Interviewer: What is the target?

Designer: It is a T6SS transcription factor RovC-like DNA binding domain-containing protein from Alphaproteobacteria, or possibly one domain of it. The binder is a nanobody.

Interviewer: The target sequence is: MSKPELNPEIADDVPWSETITDYDERHLIVYLRLLDAVAAGASDEAMSRTVLGIDPTREAERARNALASHLRRARWMSEKGYRHLLNAGAH

The starting nanobody is: QLQLVESGGGLVQAGGSMRLSCAASGSSDKNITGWHRQAPGKQRELVAAIMGSATRLDDSVKGRFTISRDNTKNTVYLQMNSLKVEDTAVYYCARLDIRNLLKAYWGQGTQVTVSS

Structure prediction before any mutation:
């Protein structure tokens, strides 16, 4: 089974850890898309619909919660997690 | 199969500038790329990374180095300005293929020498 996926299933809440998780490994593309969307000034509704695939008009609470948790994880990836990823093959 | 080609290293005077390039074949524009360096007798250290449009620079090079990407050429650049003798090292690019995290790809390294 391939770990990274282009269209992975979206959890309602990202499993949190101080290290890289299996969820993270499968969802790296989601984090990259979110980081790009934030840099481009996308709205929360646009990110939920286009990146997470959750319709904020039909599932407003789920969209808000899932987006918040994935954005928090994507930021952690850009601040700390990237070092774990880029150094993994160096040791 | 992904291959990384580094270029741009060489000899430069302190205060000078240099741009390193890391070109990859066969990878997507959604990737995580980093520049590492290793000075003689020192551990290899990550000095810059780019993840999508997000960039990170180590504090030792912040304000002097910039990392950027040209997606049309699948190439990541490290622009090094205001170079110091302490920046002398072999510089390596590393790229994580988001389709397979078990395969971090490394370049062969390029020597950067800063003379006083």
């Amino acid at each position: 089974m391939s770990k990274p996926e282009l269209n992975p299933e979206i959890a309602d809440d990202v499993p949190w850890s101080e290290t890289i998780t299996d969820y993270d490994e499968r969802h790296l593309i989601v984090y990259l898309r979110l980081l790009d969307a934030v840099a481009a000034g996308a709205s929360d509704e646009a990110m939920s619909r286009t990146v997470l695939g959750i319709d904020p008009t039909r599932e407003a609470e789920r969209a808000r919660n899932a987006l918040a948790s994935h954005l928090r994880r994507a930021r952690w990836m850009s601040e700390k997690g990237y070092r774990h990823l880029l150094n993994a093959g160096a040791h | 199969q992904l291959q990384l080609v580094e270029s741009g290293g060489g000899l430069v005077q302190a205060g000078g500038s240099m741009r390193l390039s890391c070109a990859a074949s066969g990878s997507s524009d959604k990737n995580i790329t980093g520049w590492h360096r290793q000075a003689p007798g020192k551990q290899r250290e990550l000095v810059a990374a780019i993840m999508g449009s997000a960039t990170r620079l180590d504090d030792s090079v912040k304000g002097r180095f910039t990392i950027s990407r040209d997606n049309t050429k699948n190439t990541v650049y490290l622009q090094m300005n205001s170079l110091k003798v302490e920046d002398t090292a072999v510089y390596y690019c590393a790229r994580l293929d988001i389709r397979n995290l078990l395969k971090a790809y490394w370049g062969q390294g390029t020597q950067v020498t800063v003379s006083s």

Where do they meet?

Designer: Mainly along two helical stretches of the target, around Leu28 to Ala39 and Met77 to Asn87, and at its N-terminal loop. Numbering is sequential along each chain. All structures and binding outcomes here are computed predictions, not measurements. Each design is compared with the reference, the best so far.

Interviewer: After L96Y, does the binder attach better than before?

Designer: No, it is predicted to attach less well. Leu96 in CDR3 rests against target Leu85. Tyrosine keeps that contact and reaches target Leu28, but binder Leu101 loses Leu28, and binder Asp58 loses its salt bridge to target Arg83. The larger ring may unsettle the surrounding fit.

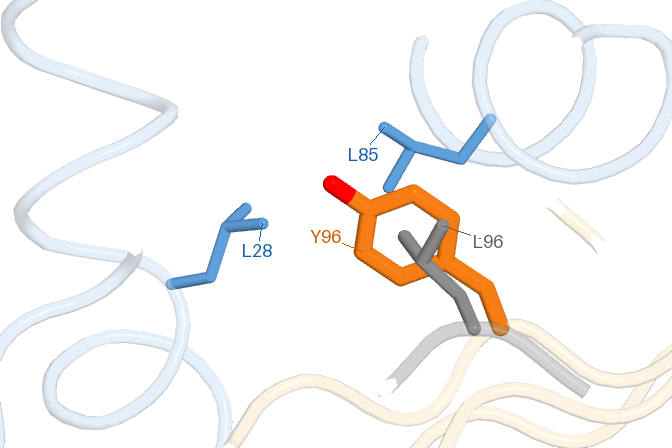
L96Y beside target Leu28 and Leu85, with the old side chain gray, the new one orange and target residues blue. Throughout, dashed lines are the polar contacts of just the one model drawn; the text goes by what most predictions agree on, which may be fewer bonds.

Interviewer: Is I32W/N100F predicted to strengthen or weaken binding?

Designer: To weaken it greatly. Ile32 in CDR1 lies against target Leu86, while Asn100 in CDR3 only grazes target Pro4. The variant has no reliable placement. Crowding by the bulky rings is plausible, but neither can be singled out.

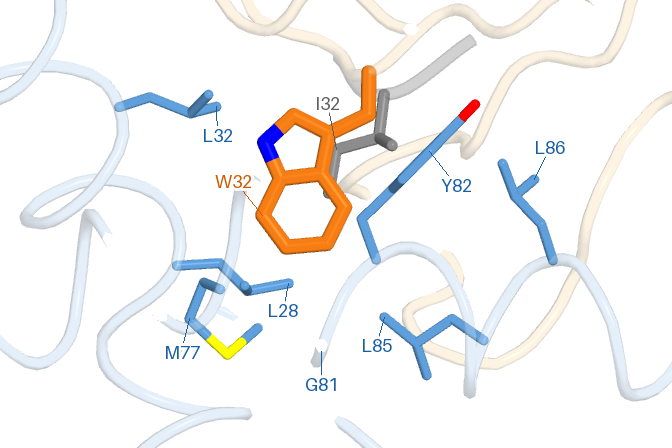
I32W among target Leu32, Tyr82, Leu85 and Leu86.

Interviewer: Would A54F/R56V bind weaker than the reference, or stronger?

Designer: Weaker, by the prediction. In CDR2, Ala54 brushes target Leu35 and Ser78, and Arg56 leans on target Tyr82. Phenylalanine may need too much room, or valine may lack reach, but the new contacts are uncertain.

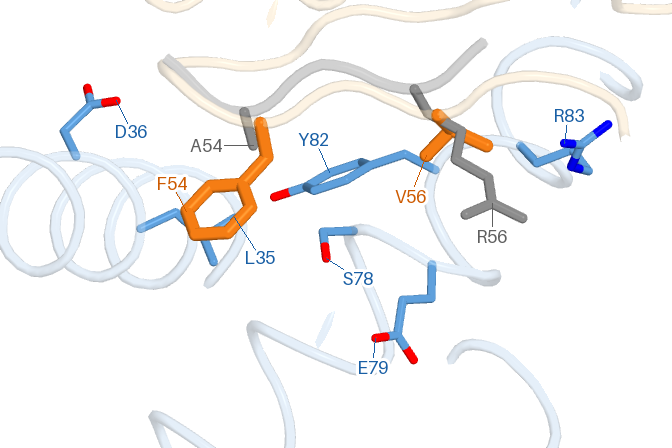
A54F/R56V with target Leu35, Ser78, Glu79 and Tyr82.

Interviewer: Is R56K/I98R going to bind worse?

Designer: Yes, it is expected to. Lysine keeps the positive charge beside target Tyr82, while arginine puts a charge where binder Ile98 meets hydrophobic target Ile29. Burying that charge could be costly, though no dependable structure shows it.

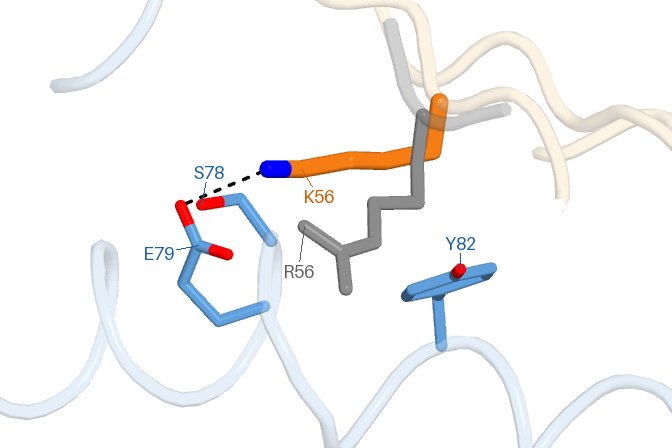
R56K near target Ser78, Glu79 and Tyr82.

Interviewer: What happens to affinity with R56Y alone?

Designer: Predicted affinity falls. The new arrangement is unclear, but a rigid tyrosine apparently cannot replace the flexible, charged arginine against target Tyr82.

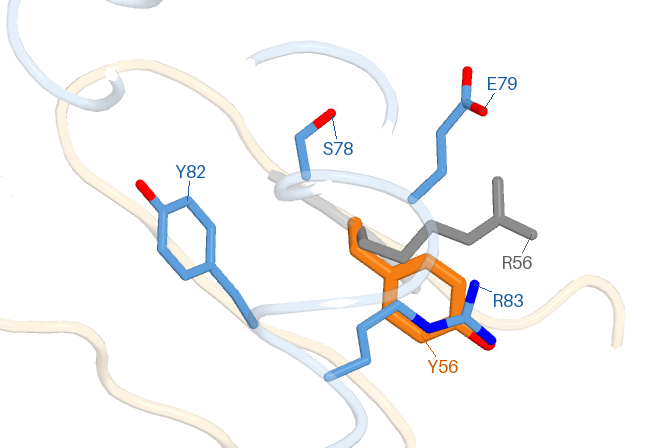
R56Y near target Glu79, Tyr82 and Arg83.

Interviewer: What is the expected effect of M51W?

Designer: It is expected to diminish binding. Met51 in CDR2 nestles among target Leu32, Leu35, Met77, Ser78 and Tyr82, spanning both helical stretches. Methionine can bend to fit such a space. Tryptophan may be too broad, although its position is unresolved.

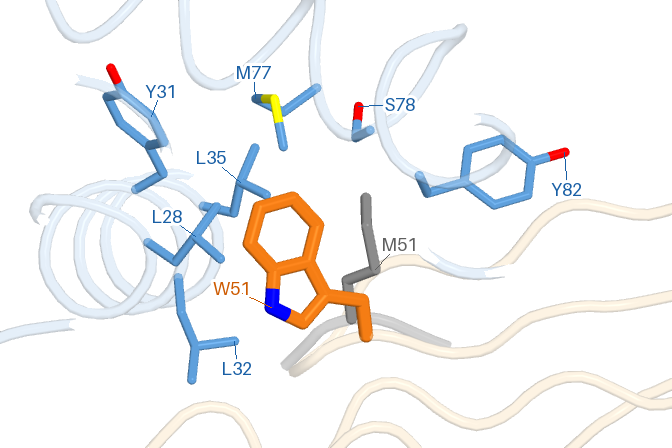
M51W among target Leu32, Leu35, Met77, Ser78 and Tyr82.

Interviewer: Does the binder attach better after S53R/R56E?

Designer: No, far less well in the prediction, with no settled geometry. Ser53 in CDR2 hydrogen-bonds to target Asp36 through both backbone and side chain. The pair removes that hydroxyl and reverses the charge at binder position 56, near acidic target Glu79. Either could hurt.

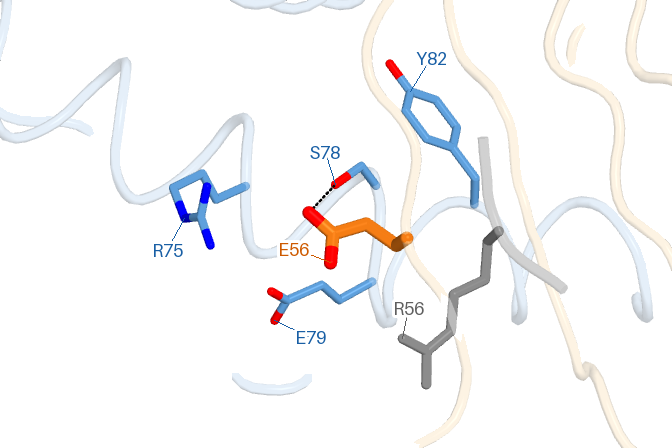
R56E with target Arg75, Ser78, Glu79 and Tyr82.

Interviewer: Is T33I/I98M predicted to strengthen or weaken binding?

Designer: To weaken it. Thr33 in CDR1 hardly reaches target Leu86, and binder Ile98 sits against target Ile29. One mutation removes a hydroxyl, and the other trades a branched chain for a flexible one. Without a trustworthy structure, the cause stays open.

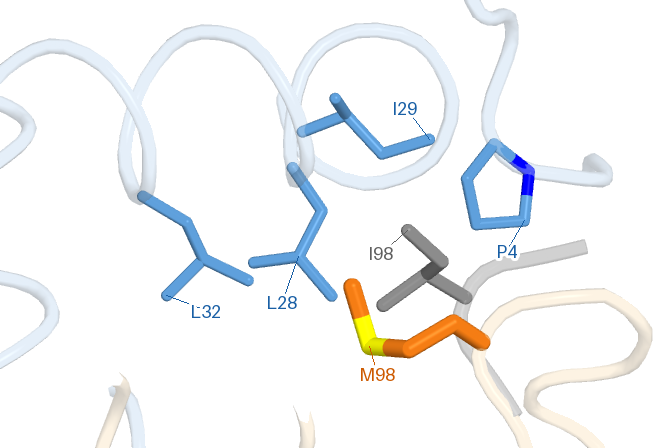
I98M with target Pro4, Leu28, Ile29 and Leu32.

Interviewer: Would N31D bind weaker or stronger?

Designer: Weaker, as modelled. Asn31 in CDR1 only skims target Leu32. A negative charge may be unwelcome beside that leucine, but so light a contact explains little, and the variant's placement is uncertain.

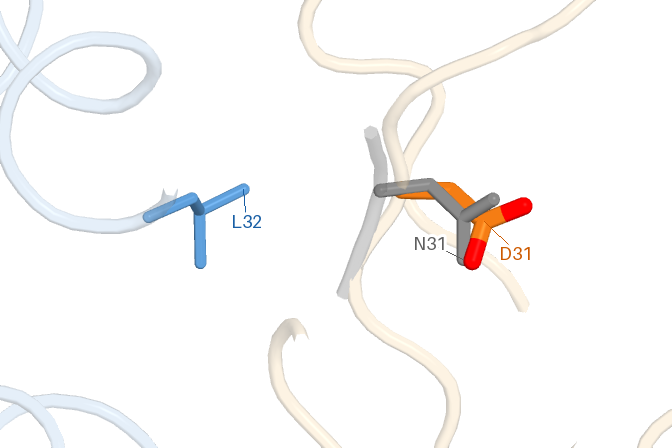
N31D beside target Leu32.

Interviewer: Is I32E going to bind worse?

Designer: Yes, it is predicted to bind far worse. No clear pose emerges, but glutamate replaces a hydrocarbon side chain lying against target Leu86. The likely cost is stripping water from a charge on a hydrophobic surface.

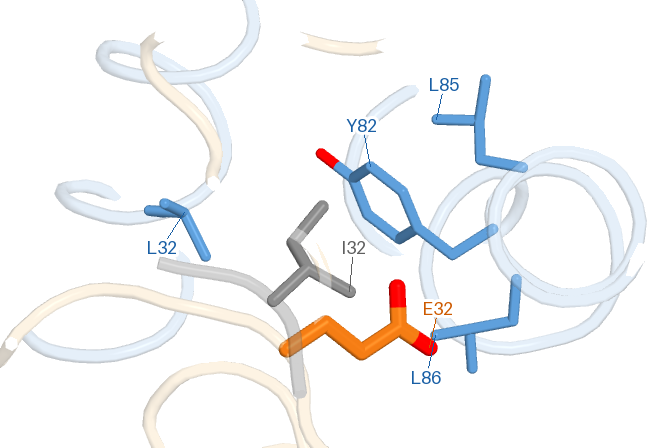
I32E among target Leu32, Tyr82, Leu85 and Leu86.

Interviewer: What happens to affinity when A104L is introduced?

Designer: Predicted affinity rises, and this design becomes the reference. Ala104 in CDR3 touches target Gly89, and leucine also reaches target Leu86, probably helping by covering more hydrophobic surface. Elsewhere, binder Leu102 gains target Pro4, while binder Leu101 leaves target Glu25 and Leu28, and binder Met51 leaves target Ser78.

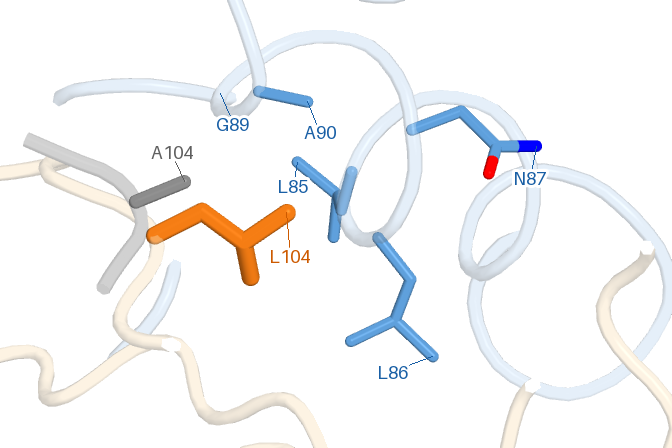
A104L with target Leu85, Leu86 and Gly89.

Interviewer: What is the expected effect of adding S53Y?

Designer: Essentially none, so it is not kept. Serine's hydrogen bonds to target Asp36 give way to glancing contact with Asp36 and Ala39. CDR3 shifts too: its Leu101 replaces Ile98 against target Leu28, and its Leu102 leaves target Pro4 and Glu25. Those hydrogen bonds seem dispensable here.

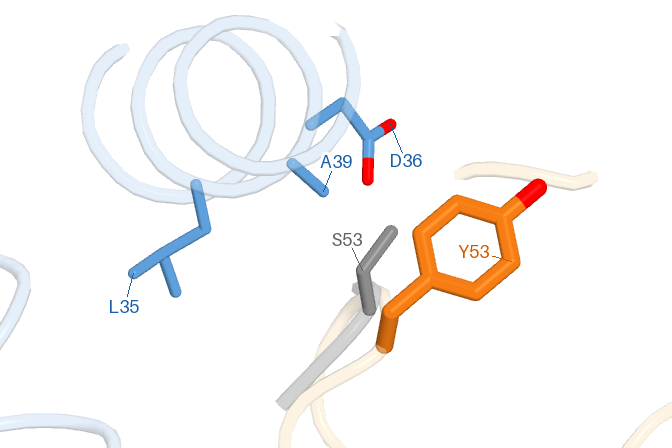
S53Y near target Leu35, Asp36 and Ala39.

Interviewer: After R56H/L102Y, does the binder attach better?

Designer: No, predicted attachment is about as before, and the reference stands. There, binder Arg56 hydrogen-bonds to target Ser78 and lies along Ser78, Glu79 and Tyr82. Histidine keeps only the last two contacts. In CDR3, Leu102 meets target Pro4, Glu25 and Leu28, whereas tyrosine meets Lys3 and Pro4. Both mutations may be neutral, or they may cancel.

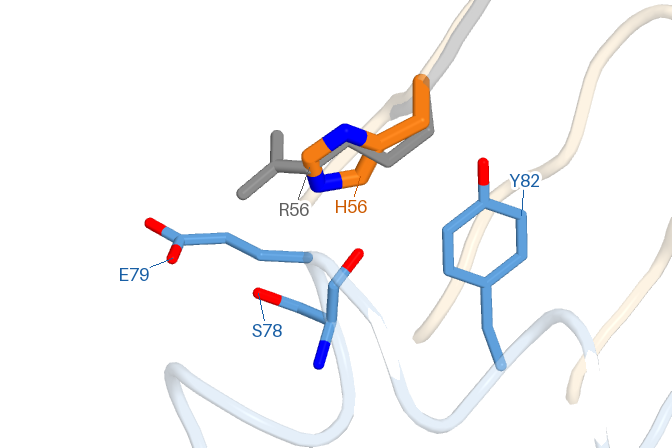
R56H beside target Ser78, Glu79 and Tyr82.

Interviewer: Is R56G/I98V predicted to strengthen or weaken binding?

Designer: To weaken it sharply. Glycine removes the side chain that engages target Ser78, Glu79 and Tyr82, and valine shortens the one against target Leu28, Ile29 and Leu32. Thinning both patches at once may explain it, though the resulting complex is poorly defined.

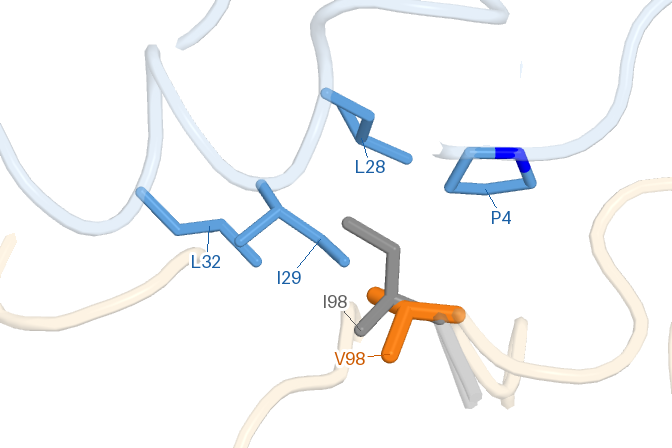
I98V with target Pro4, Leu28, Ile29 and Leu32.

Interviewer: Would K30Y/L102V bind weaker than the reference, or stronger?

Designer: Stronger, by the prediction, so both join A104L in the reference. Lys30 in CDR1 touches target Ile29 and Leu32 and forms a salt bridge with Asp36. Tyrosine gives up the bridge, keeps the packing and adds target Leu6. Binder Val102 keeps target Pro4 and trades Glu25 and Leu28 for Met1 and Lys3, while binder Leu96 also gains Met1. Fuller contact with the target's N-terminal loop may be the benefit, but the credit belongs to the pair.

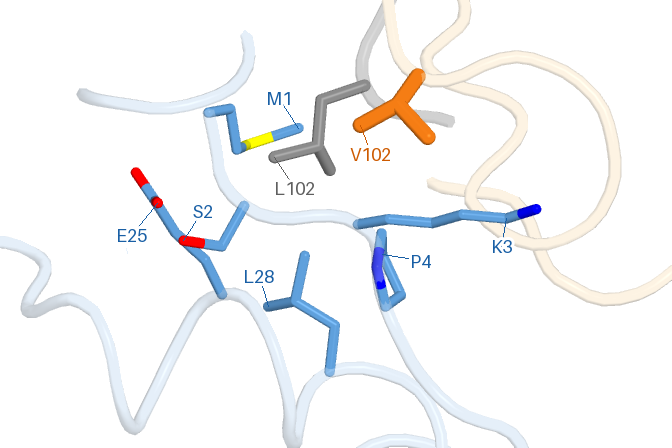
L102V with target Met1, Lys3, Pro4, Glu25 and Leu28.

Interviewer: Is L104Y going to bind worse?

Designer: Yes, worse in the prediction. Binder Leu104 covers target Leu86. Tyrosine instead lies against target Leu85, Ala88 and Gly89 and hydrogen-bonds to the Leu85 backbone. In the framework, Trp106 gains a hydrogen bond to the backbone of target Gly89, but His36 loses one to that of target Leu86. Holding Leu86 appears to matter more than the new bonds.

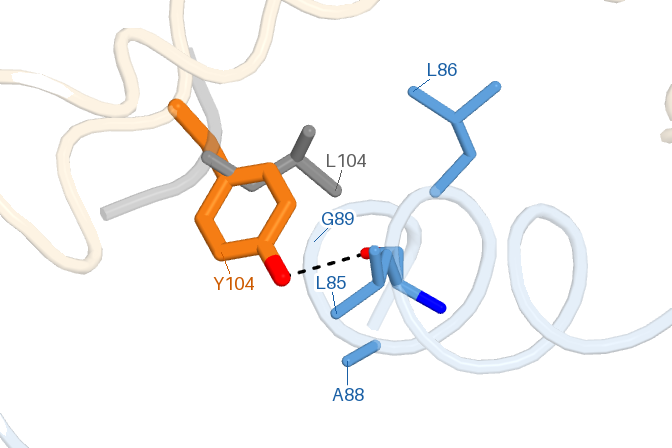
L104Y with target Leu85, Leu86, Ala88 and Gly89.

Interviewer: What happens to affinity with T33Y/S53Y?

Designer: Computed affinity falls. Binder position 33 still only grazes target Leu86, and binder Tyr53 keeps just the backbone hydrogen bond to target Asp36. Binder Met51 shifts from target Leu32, Leu35 and Met77 to Ser78 and Tyr82, which may be the cost. Since S53Y alone is neutral on an earlier reference, suspicion falls tentatively on T33Y or the combination.

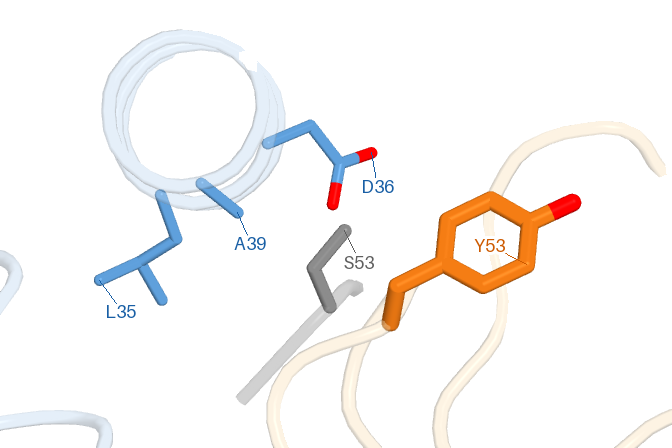
S53Y beside target Leu35, Asp36 and Ala39.

Interviewer: What is the expected effect of Y30F/N31P?

Designer: It is expected to diminish binding. Binder Tyr30 lies across target Leu6, Ile29 and Leu32, whereas phenylalanine makes no lasting contact. Binder Pro31 presses on Leu32, which asparagine only brushes, but binder Met51 trades target Leu35 for Tyr82, and binder Leu96 loses target Met1. Proline may reshape CDR1, or the missing hydroxyl may matter.

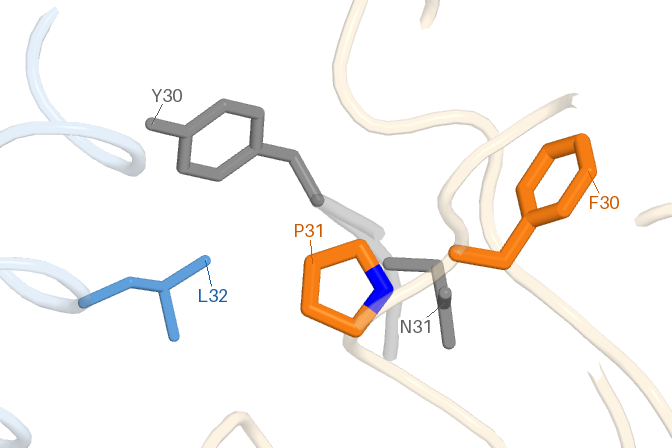
Y30F/N31P near target Leu32, with the old binder laid onto the new pose.

Interviewer: After I98L, does the binder attach better?

Designer: Yes, it is predicted to attach far better, and this becomes the reference. Leucine meets the same target residues as isoleucine, namely Pro4, Leu28, Ile29 and Leu32, while binder Tyr30 loses Leu32. Those contacts do not explain the gain. Moving the branch one carbon farther from the backbone may allow a closer fit.

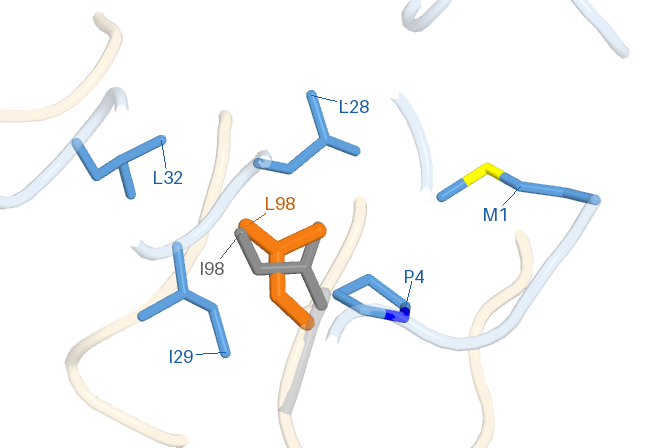
I98L among target Pro4, Leu28, Ile29 and Leu32.

Interviewer: Which design is best overall?

Designer: K30Y/I98L/L102V/A104L, which is predicted to bind far better than the start, with a confidently modelled interface. Its sequence is: QLQLVESGGGLVQAGGSMRLSCAASGSSDYNITGWHRQAPGKQRELVAAIMGSATRLDDSVKGRFTISRDNTKNTVYLQMNSLKVEDTAVYYCARLDLRNLVKLYWGQGTQVTVSS

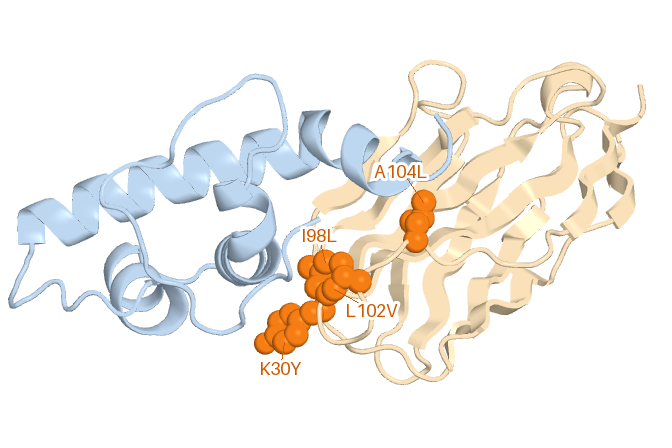
The whole final complex, with the target pale blue, the binder pale orange and side chains that differ from the start as orange spheres.

Interviewer: What does this target want from a binder?

Designer: The predictions favor well-fitted hydrophobic side chains across both helical stretches. The clearest preferences are leucine at binder position 98, against target Pro4, Leu28, Ile29 and Leu32, and leucine at 104, against target Leu86. Binder Ile32 and Met51 bridge the two stretches, and binder Leu96 covers target Leu85. The binder's Tyr30 and Val102, favored as a pair, reach the target's N-terminal loop.

Around these, binder Arg56 lies along target Ser78, Glu79 and Tyr82, and histidine is its only replacement seen without a predicted loss, in a paired design. Binder Ser53 hydrogen-bonds to target Asp36 but seems replaceable. Other modelled contacts are untested by mutation: binder Leu46 on target Tyr82, Arg83 and Leu86, binder His36 bonding to target Leu86 and Asn87, and salt bridges from binder Asp58 and Arg69 to target Arg83 and Asp36, respectively.

The predictions disfavor acidic residues at binder positions 31 and 32, tryptophan at 51, and tyrosine at 56, 96 or 104. On this surface, they favor matching shape over adding bulk or hydrogen bonds.